# Minibinder substitutions against a bacterial 4-vinyl reductase (4VR) domain-containing protein

Target sequence: MEKLLKGMFFQEIVDQVHGQKGEKALCELERQFGKPLTFSNFKGYPLEDHLRLLELGSKIIFKDKDRKEAIFEMGKLSWLTFAQSMVGKTVLALYAKDLRKTALSIAKLWGMITNFGVRECQDLGERKVKIIIKEDPRPPEYIVGVLSGAVEFFKAVPKIETKVFSSEHCEFIVSWENPRT

Starting binder sequence: MTKEEAKRLLDELLRYLERNPDAIDELDIDIDDDDAEPPADNPFGRFLIDALRELRRFVRENE

Predicted starting complex, target first:
């Protein structure tokens, strides 16, 4: 079965490149991507293409950072864009009203927008969860970025311990603290 | 969530779906029928229709 991701997550990369770096950068992204940068928000597109677009976009937007740091920052942007989207606002308002509830629901919420991967969340306490991700080839740095973005969105300070078991199996212990005054 | 926040979110979500008419067809949802069966084999479409119904119910119950 082909792994698919909703076009809205492709469109967010396109919009970030265009908004941050302008029309020339967008044209270069399209040239390097080799396909039109036209995506329908609710249509499924090949995950392999998203991985390519993510890599290309990260180099254009964060050209002064090393690859791992650039991909991490792309993850933070993905969370922010999702949280500010109509879909994300709806999800957060109805099903994830605070950081702990969002963290405990992340596996279910993520599963609604993908047709691939296995995700599990384990409650490790008041400010700590374990997130297990399998059958997902996305870079661990990207996922850490998304998780960090989510914690920071709720105005908390993230601490994320990552354990990589294989190219498609990672586990993350996510904990957080209130911000220092 | 307040009644006013729910009304605003409902209006914004409906306008978003109206501006994306292909989404309704691809998601197999009926945004105007509260009694329609949610799509069984489309988790995202099911989520959106459930969300619409939940927001509408929240607004009605807080009138």
């Amino acid at each position: 079965m082909e792994k698919l991701l909703k076009g809205m997550f492709f469109q967010e990369i396109v919009d970030q490149v265009h908004g941050q770096k302008g029309e020339k950068a967008l044209c270069e992204l399209e040239r390097q991507f080799g396909k039109p940068l036209t995506f329908s928000n609710f249509k499924g597109y090949p995950l392999e293409d998203h991985l390519r677009l993510l890599e290309l976009g990260s180099k254009i937007i964060f050209k002064d950072k090393d690859r791992k740091e650039a991909i991490f920052e792309m993850g933070k942007l993905s969370w922010l864009t999702f949280a500010q989207s109509m879909v994300g606002k709806t999800v957060l308002a109805l099903y994830a009203k605070d950081l702990r509830k969002t963290a405990l629901s992340i596996a279910k919420l993520w599963g609604m927008i993908t047709n691939f991967g296995v995700r599990e969340c384990q409650d490790l306490g008041e400010r700590k969860v374990k997130i297990i991700i399998k059958e997902d080839p996305r870079p661990p740095e990207y996922i850490v970025g998304v998780l960090s973005g989510a914690v920071e969105f709720f105005k908390a300070v993230p601490k994320i311990e990552t354990k990589v078991f294989s190219s498609e199996h990672c586990e993350f212990i996510v904990s957080w603290e209130n911000p220092r005054t | 969530m307040t009644k006013e926040e729910a009304k605003r979110l409902l209006d914004e979500l409906l306008r978003y779906l109206e501006r994306n008419p292909d989404a309704i067809d691809e998601l197999d949802i009926d945004i105007d029928d509260d009694d329609a069966e949610p799509p069984a084999d489309n988790p995202f479409g099911r989520f959106l229709i459930d969300a619409l119904r939940e927001l509408r119910r929240f607004v009605r119950e807080n009138e």

All structures and binding outcomes here are computed predictions rather than measurements.

## Candidate 1: P43M/A51F

As a variant of the incumbent (the best design so far, here the starting binder), P43M/A51F is predicted to bind more weakly. In binder helix 3, Pro43 grazes target Met112, and Ala51 lies lightly against target Thr90, Leu94 and Tyr95. The candidate has no reliable pose. A phenyl ring may crowd the space around position 51, though losing the rigid proline could also matter.

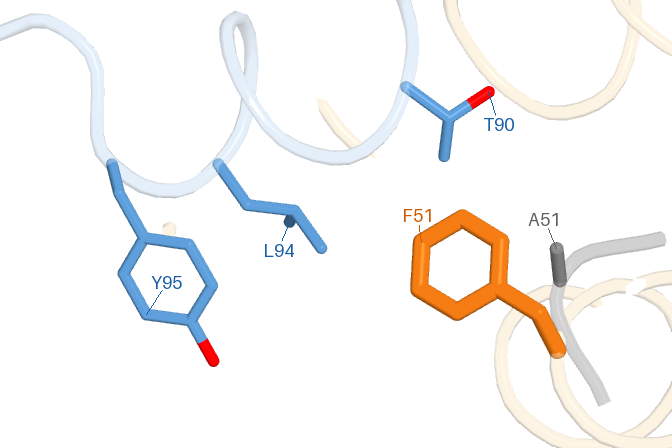
A51F beside target Thr90, Leu94 and Tyr95, with the old side chain gray, the new one orange and target residues blue. Only one of the repeated predictions is pictured each time, with dashes for its possible hydrogen bonds; the description keeps to bonds found in a majority of the models.

## Candidate 2: F47L/L55F

For F47L/L55F, the computed result is a loss in binding relative to the incumbent. Binder Phe47 rests on target Val91, Tyr95 and Met112, while Leu55, further along helix 3, meets target Leu94. No dependable pose emerges. Both substitutions remain hydrophobic, so shape and volume may matter at one or both sites.

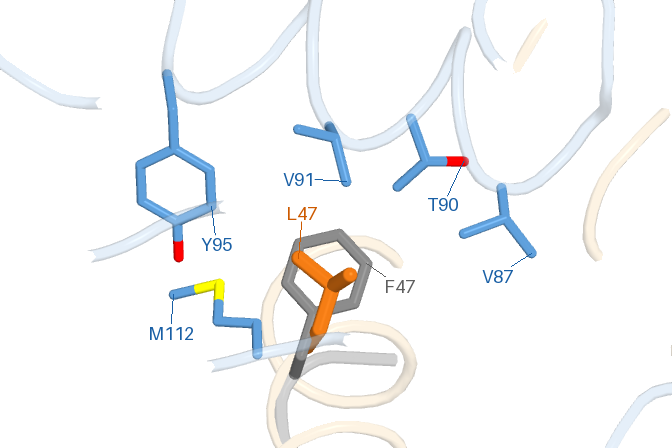
F47L with target Val87, Thr90, Val91, Tyr95 and Met112.

## Candidate 3: L13R/F47Y

The predicted affinity of L13R/F47Y seems lower than the incumbent's. Leu13, in binder helix 1, brushes target Met86 and Thr90. Arginine brings a charge there, and Tyr47 adds a hydroxyl to a ring in largely nonpolar surroundings. Either could be costly to bury, but the pose is too uncertain to tell.

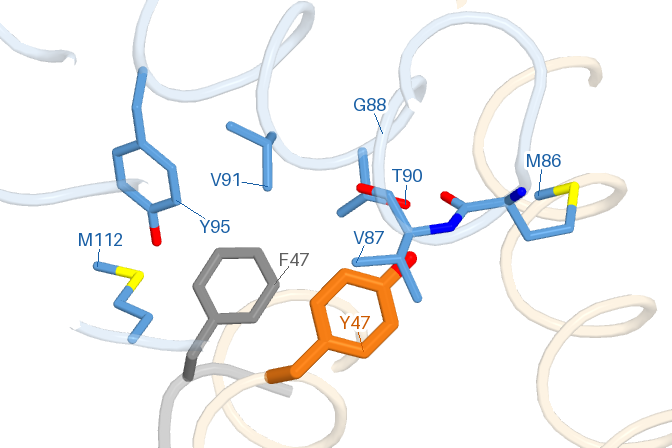
F47Y laid onto the incumbent's pose, near target Val91, Tyr95 and Met112.

## Candidate 4: A51S/E54I

When A51S/E54I is applied, modelled contact with the target should strengthen. Where binder Ala51 makes only light contact, serine hydrogen-bonds to target Tyr95. Binder Glu54 leans on target Leu94, whereas isoleucine covers both Leu94 and Tyr95. Binder Leu13 also settles against target Met86. A small polar partner for the tyrosine and a nonpolar neighbor plausibly complement this patch. This candidate becomes the incumbent.

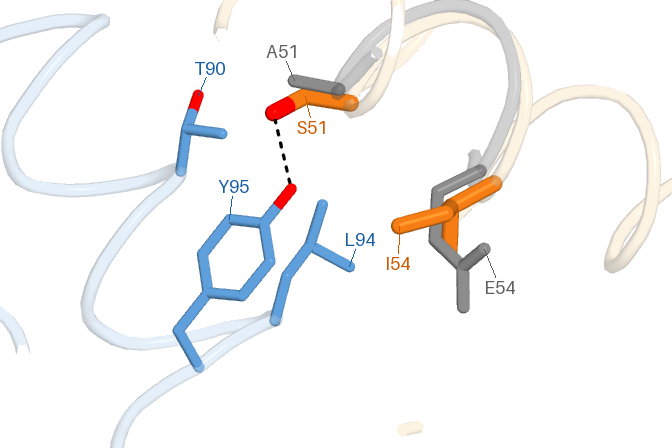
A51S/E54I with target Thr90, Leu94 and Tyr95.

## Candidate 5: F47L/L48V

As a variant of the new incumbent, F47L/L48V is predicted to be a much weaker binder. Binder Phe47 now spans target Val91, Tyr95, Leu109 and Met112, and Leu48 skims target Phe42 and Met86. With both shortened, the binder cannot be placed reliably. Helix 3 may no longer fill the hydrophobic surface.

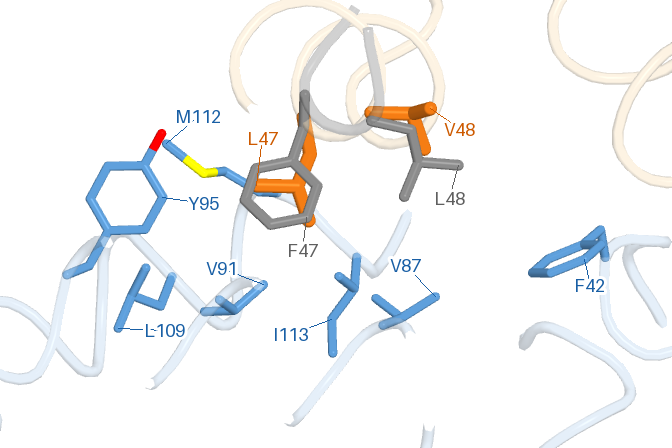
F47L/L48V with target residues including Phe42, Val91, Tyr95, Leu109 and Met112.

## Candidate 6: L9Y/L13F

Computed binding for L9Y/L13F shows a large loss against the incumbent. In binder helix 1, Leu9 lies loosely by target Lys89, Thr90 and Ala93, and Leu13 sits on target Met86. The aromatic pair yields no trustworthy pose, perhaps because the rings are too bulky to lie against this target helix.

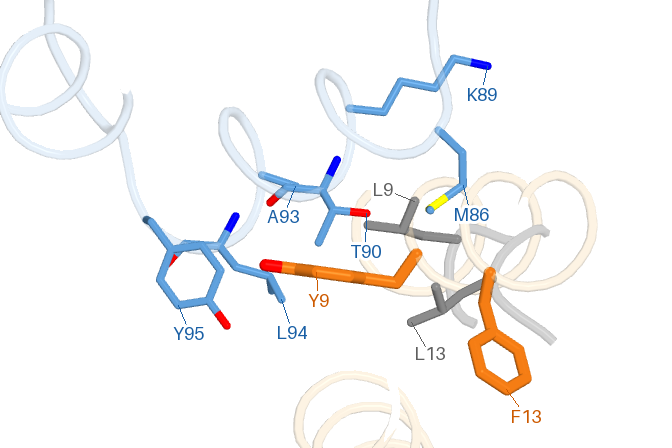
L9Y/L13F laid onto the incumbent's pose, near target Met86, Lys89, Thr90 and Ala93.

## Candidate 7: D25E/F44L

D25E/F44L appears to have higher predicted affinity than the incumbent. Binder position 25, in helix 2, makes no lasting target contact either way. In helix 3, Phe44 reaches target Lys6, Phe42, Val87, Leu109 and Ile113, while leucine keeps only Phe42 and Val87. Binder Met1 gains target Ala93 and binder Leu27 gains target Phe42, although binder Glu12 loses a salt bridge to target Lys89. The smaller side chain may let the binder seat better, but it is not tested alone. Both substitutions carry forward.

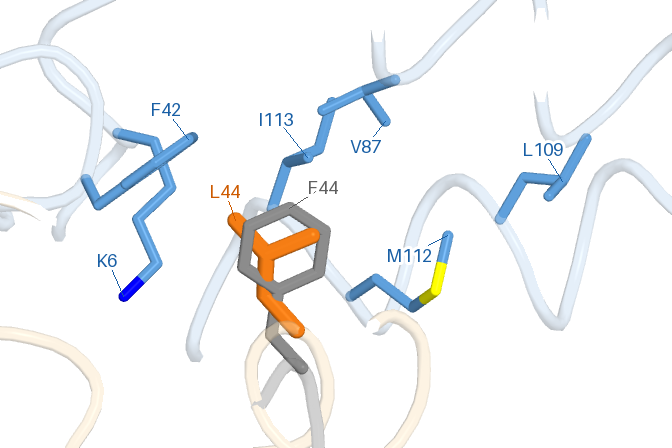
F44L with target Lys6, Phe42, Val87, Leu109, Met112 and Ile113.

## Candidate 8: P38L/I49V

With P38L/I49V applied, the predicted interaction should strengthen. Neither binder position, 38 in a loop or 49 in helix 3, holds a target contact before or after. Elsewhere, binder Leu9 meets target Met86, binder Asn20 meets target Phe42, and the Glu12 salt bridge returns, while the new Met1 and Leu27 contacts disappear. The effect is presumably indirect, and this design becomes the incumbent.

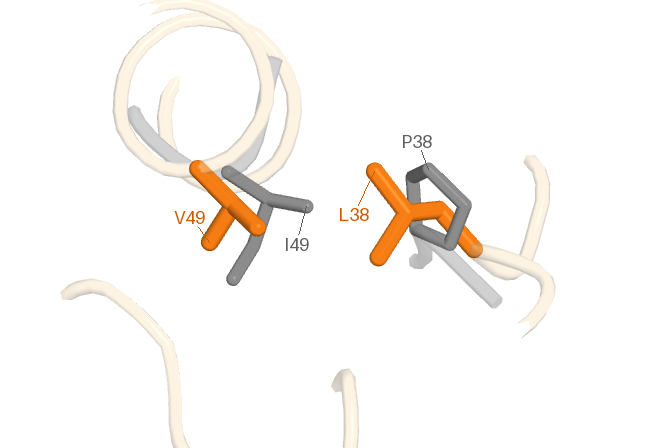
P38L/I49V, with no target residue close enough to draw.

## Candidate 9: A40E/D50E

As a variant of the incumbent, A40E/D50E is predicted to bind about equally well. Binder loop position 40 stays clear of the target, and position 50 in helix 3 only grazes target Tyr95 with either acid. These peripheral sites seem tolerant, and the incumbent stays.

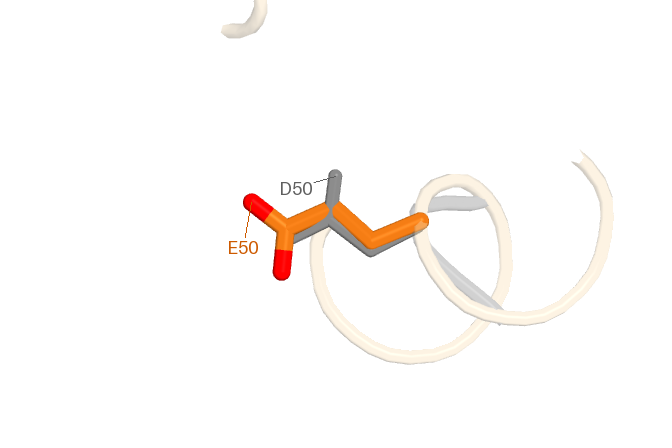
D50E, with no target residue close enough to draw.

## Candidate 10: L9E/L13R

For L9E/L13R, the computed outcome is a large loss in binding. Both binder leucines rest on target Met86. Glu9 gives up that contact, while Arg13 keeps it and hydrogen-bonds to target Thr90. In helix 3, Ser51 loses its bond to target Tyr95, and Ile54 leaves target Leu94 and Tyr95. Charges beside the methionine may shift the whole binder, at a cost the new hydrogen bond does not repay.

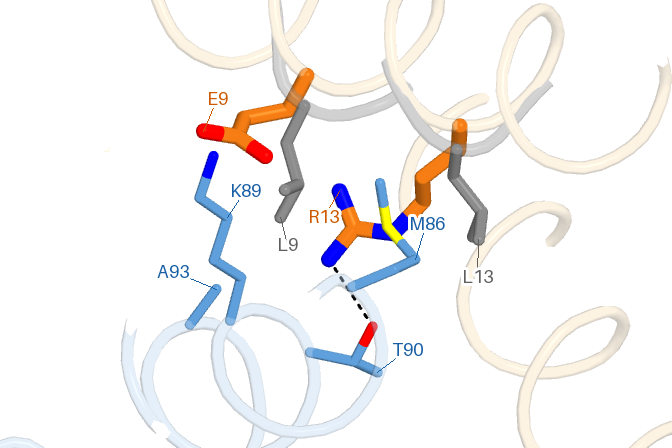
L9E/L13R with target Met86, Lys89, Thr90 and Ala93.

## Candidate 11: K3L/A40E

The predicted affinity of K3L/A40E seems about the same as the incumbent's. Binder positions 3, in helix 1, and 40 have no stable target contact before or after. Binder Asp22 picks up target Phe42 without evident benefit, and neither substitution is adopted from this candidate.

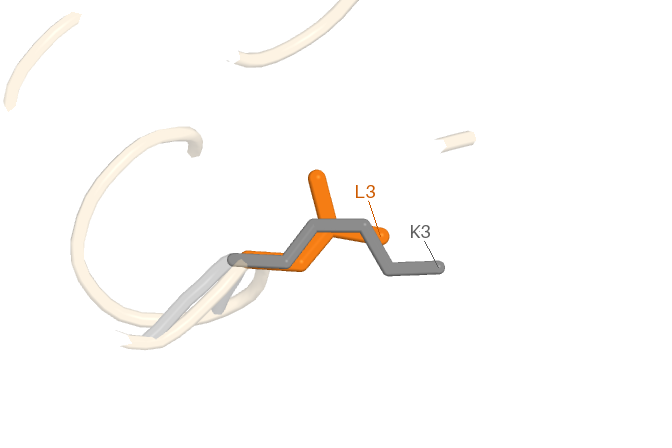
K3L, with no target residue close enough to draw.

## Candidate 12: K3L/N42P

When K3L/N42P is applied, modelled binding should strengthen. Neither binder site engages the target, old or new, and binder Phe47 loses target Leu109, so contacts do not explain the gain. Since K3L brings no gain alongside A40E, Pro42 is the likelier cause, possibly by stiffening the binder loop leading into helix 3. The pair is carried forward.

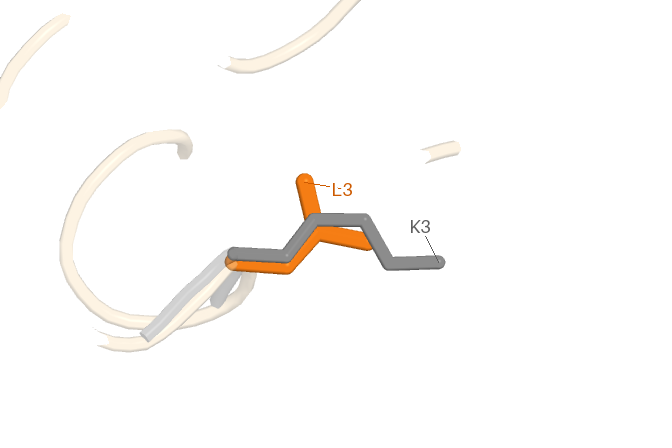
K3L, with no target residue close enough to draw.

## Candidate 13: L44F/L48V

As a variant of the incumbent, L44F/L48V is expected to bind far more weakly. Binder Leu44 now lies on target Phe42 and Ile113, and phenylalanine adds target Lys6 and Val87. Binder Leu48 also rests on target Phe42, but valine loses that contact, while binder Asp22 gains it. Crowding at 44, a gap at 48, or both could account for the drop.

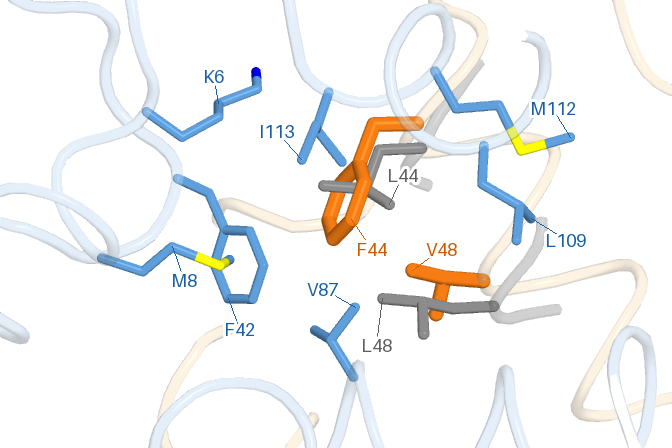
L44F/L48V with target residues including Lys6, Phe42, Val87 and Ile113.

## Candidate 14: E12D/L44V

Computed binding for E12D/L44V shows a loss relative to the incumbent. In binder helix 1, Asp12 keeps the contact Glu12 makes with target Met86 but lacks its salt bridge to target Lys89, probably for want of reach. Binder Val44 retains target Phe42 and Ile113, though it may fill that space less fully than leucine.

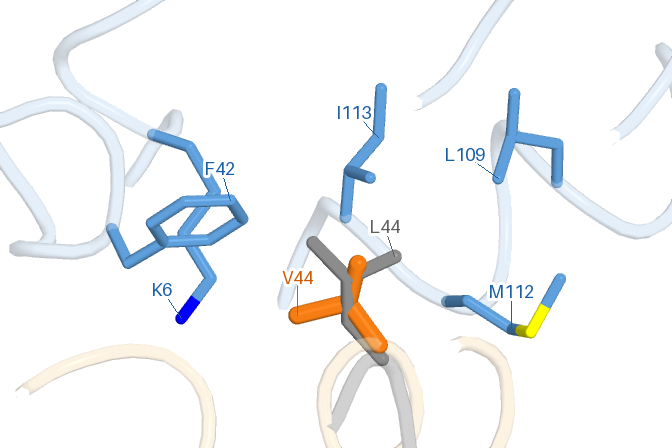
L44V with target Lys6, Phe42, Leu109, Met112 and Ile113.

## Candidate 15: Y16W/A23W

Y16W/A23W appears to have lower predicted affinity than the incumbent. Like Tyr16, Trp16 in binder helix 1 touches target Phe42 and Met86. Like Ala23, Trp23 in helix 2 touches target Phe42. Binder Leu44 adds target Lys6. The contacts leave the loss unexplained, although the large indoles may fit awkwardly around Phe42.

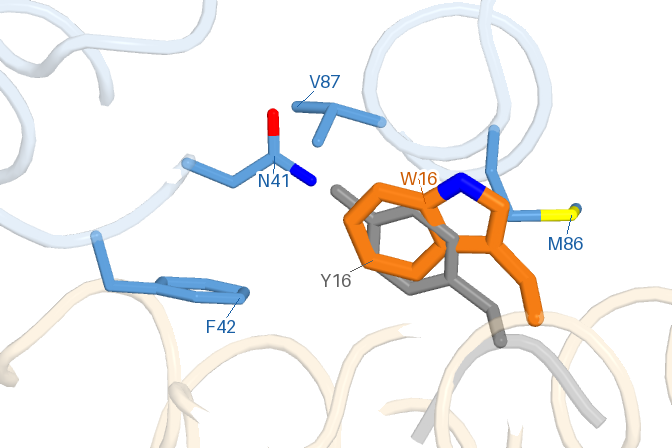
Y16W with target Asn41, Phe42, Met86 and Val87.

## Candidate 16: L48Q/L55E

With L48Q/L55E applied, predicted contact with the target should weaken sharply. Binder Leu48 and Leu55 cover target Phe42 and Leu94, respectively, and the candidate has no credible pose. An amide and a carboxylate are likely poor partners for these nonpolar side chains.

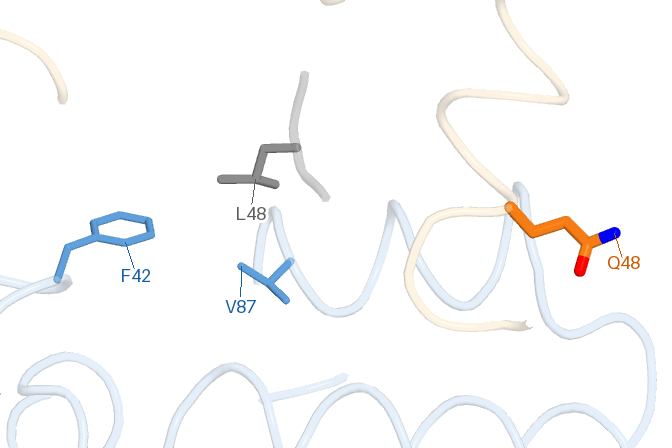
L48Q laid onto the incumbent's pose, near target Phe42 and Val87.

## Candidate 17: L44F/S51A

As a variant of the incumbent, L44F/S51A is predicted to be a much weaker binder. Binder Phe44 adds target Val87 and Leu109 to the leucine's contacts, and binder Phe47 trades target Thr90 for Leu109. Binder Ala51 loses the hydrogen bond to target Tyr95, only brushing it, Thr90 and Leu94. Again, wider contact at position 44 accompanies a poorer result, though the missing bond may share the blame.

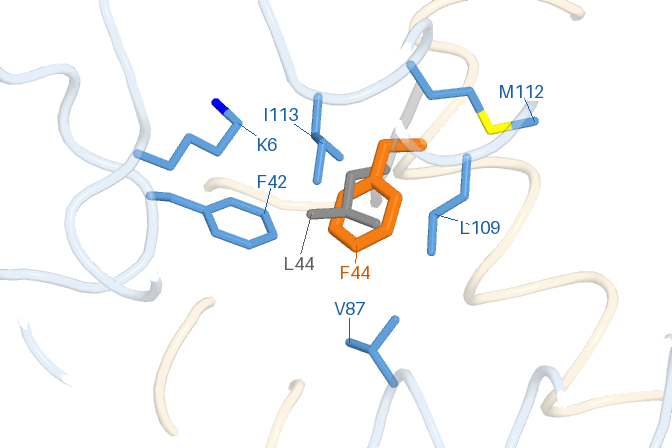
L44F with target Lys6, Phe42, Val87, Leu109, Met112 and Ile113.

## Candidate 18: D50E/S51A

For D50E/S51A, the computed result is a loss in binding. Binder Glu50 lacks the light touch Asp50 has on target Tyr95, and Ala51 again forfeits the hydrogen bond to that residue. Because D50E is tolerated alongside A40E, the missing serine hydroxyl is the more probable cause.

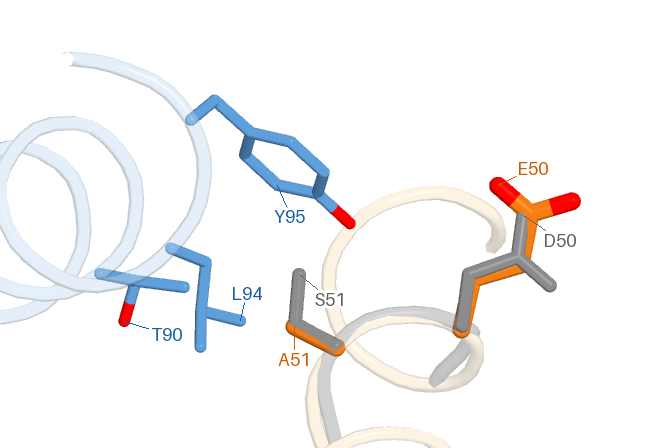
D50E/S51A with target Thr90, Leu94 and Tyr95.

## The final design

Candidate 12 is the best overall, carrying K3L/D25E/P38L/N42P/F44L/I49V/A51S/E54I. Its interface is modelled with confidence, and its predicted binding is far better than that of the starting binder.

Final sequence: MTLEEAKRLLDELLRYLERNPDAIEELDIDIDDDDAELPADPPLGRFLVDSLRILRRFVRENE

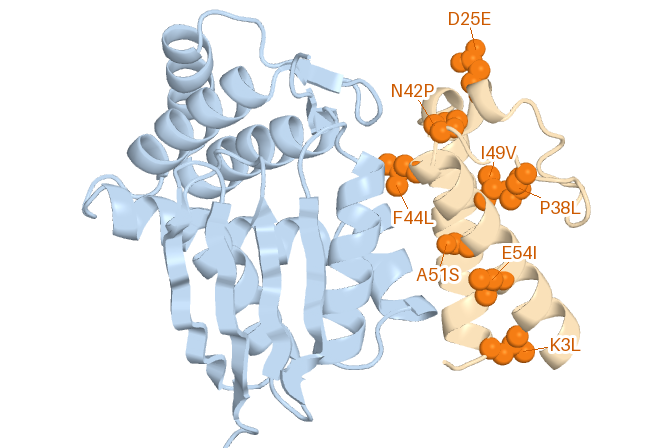
The final complex, with the target pale blue, the binder pale orange and side chains that differ from the start as orange spheres.

## What this target wants from a binder

The predictions favor a mostly hydrophobic face with well-fitted side chains, though paired substitutions make individual preferences inferences. On binder helix 3, they favor Leu44 against target Phe42 and Ile113, Phe47 against Thr90, Val91, Tyr95 and Met112, and Leu48 against Phe42. Pro43 adds contact with target Met112. Further along, the small polar Ser51 bonds to target Tyr95, while nonpolar Ile54 and Leu55 cover target Leu94.

On helix 1, they favor Leu9 and Leu13 against target Met86, the long acidic Glu12 reaching target Lys89, and Tyr16 across target Phe42 and Met86. Binder Asn20 and Ala23 also flank Phe42, with Asn20 hydrogen-bonding to target Asn41. Away from the interface, proline at binder position 42 may help.

The predictions disfavor charged or aromatic pairs at binder positions 9 and 13, tryptophans at 16 and 23, and polar residues at 48 and 55. They also argue against replacing Phe47, shortening Glu12 or Leu48, removing the Ser51 hydroxyl, or making Leu44 larger or smaller, even when a bigger side chain touches more of the target.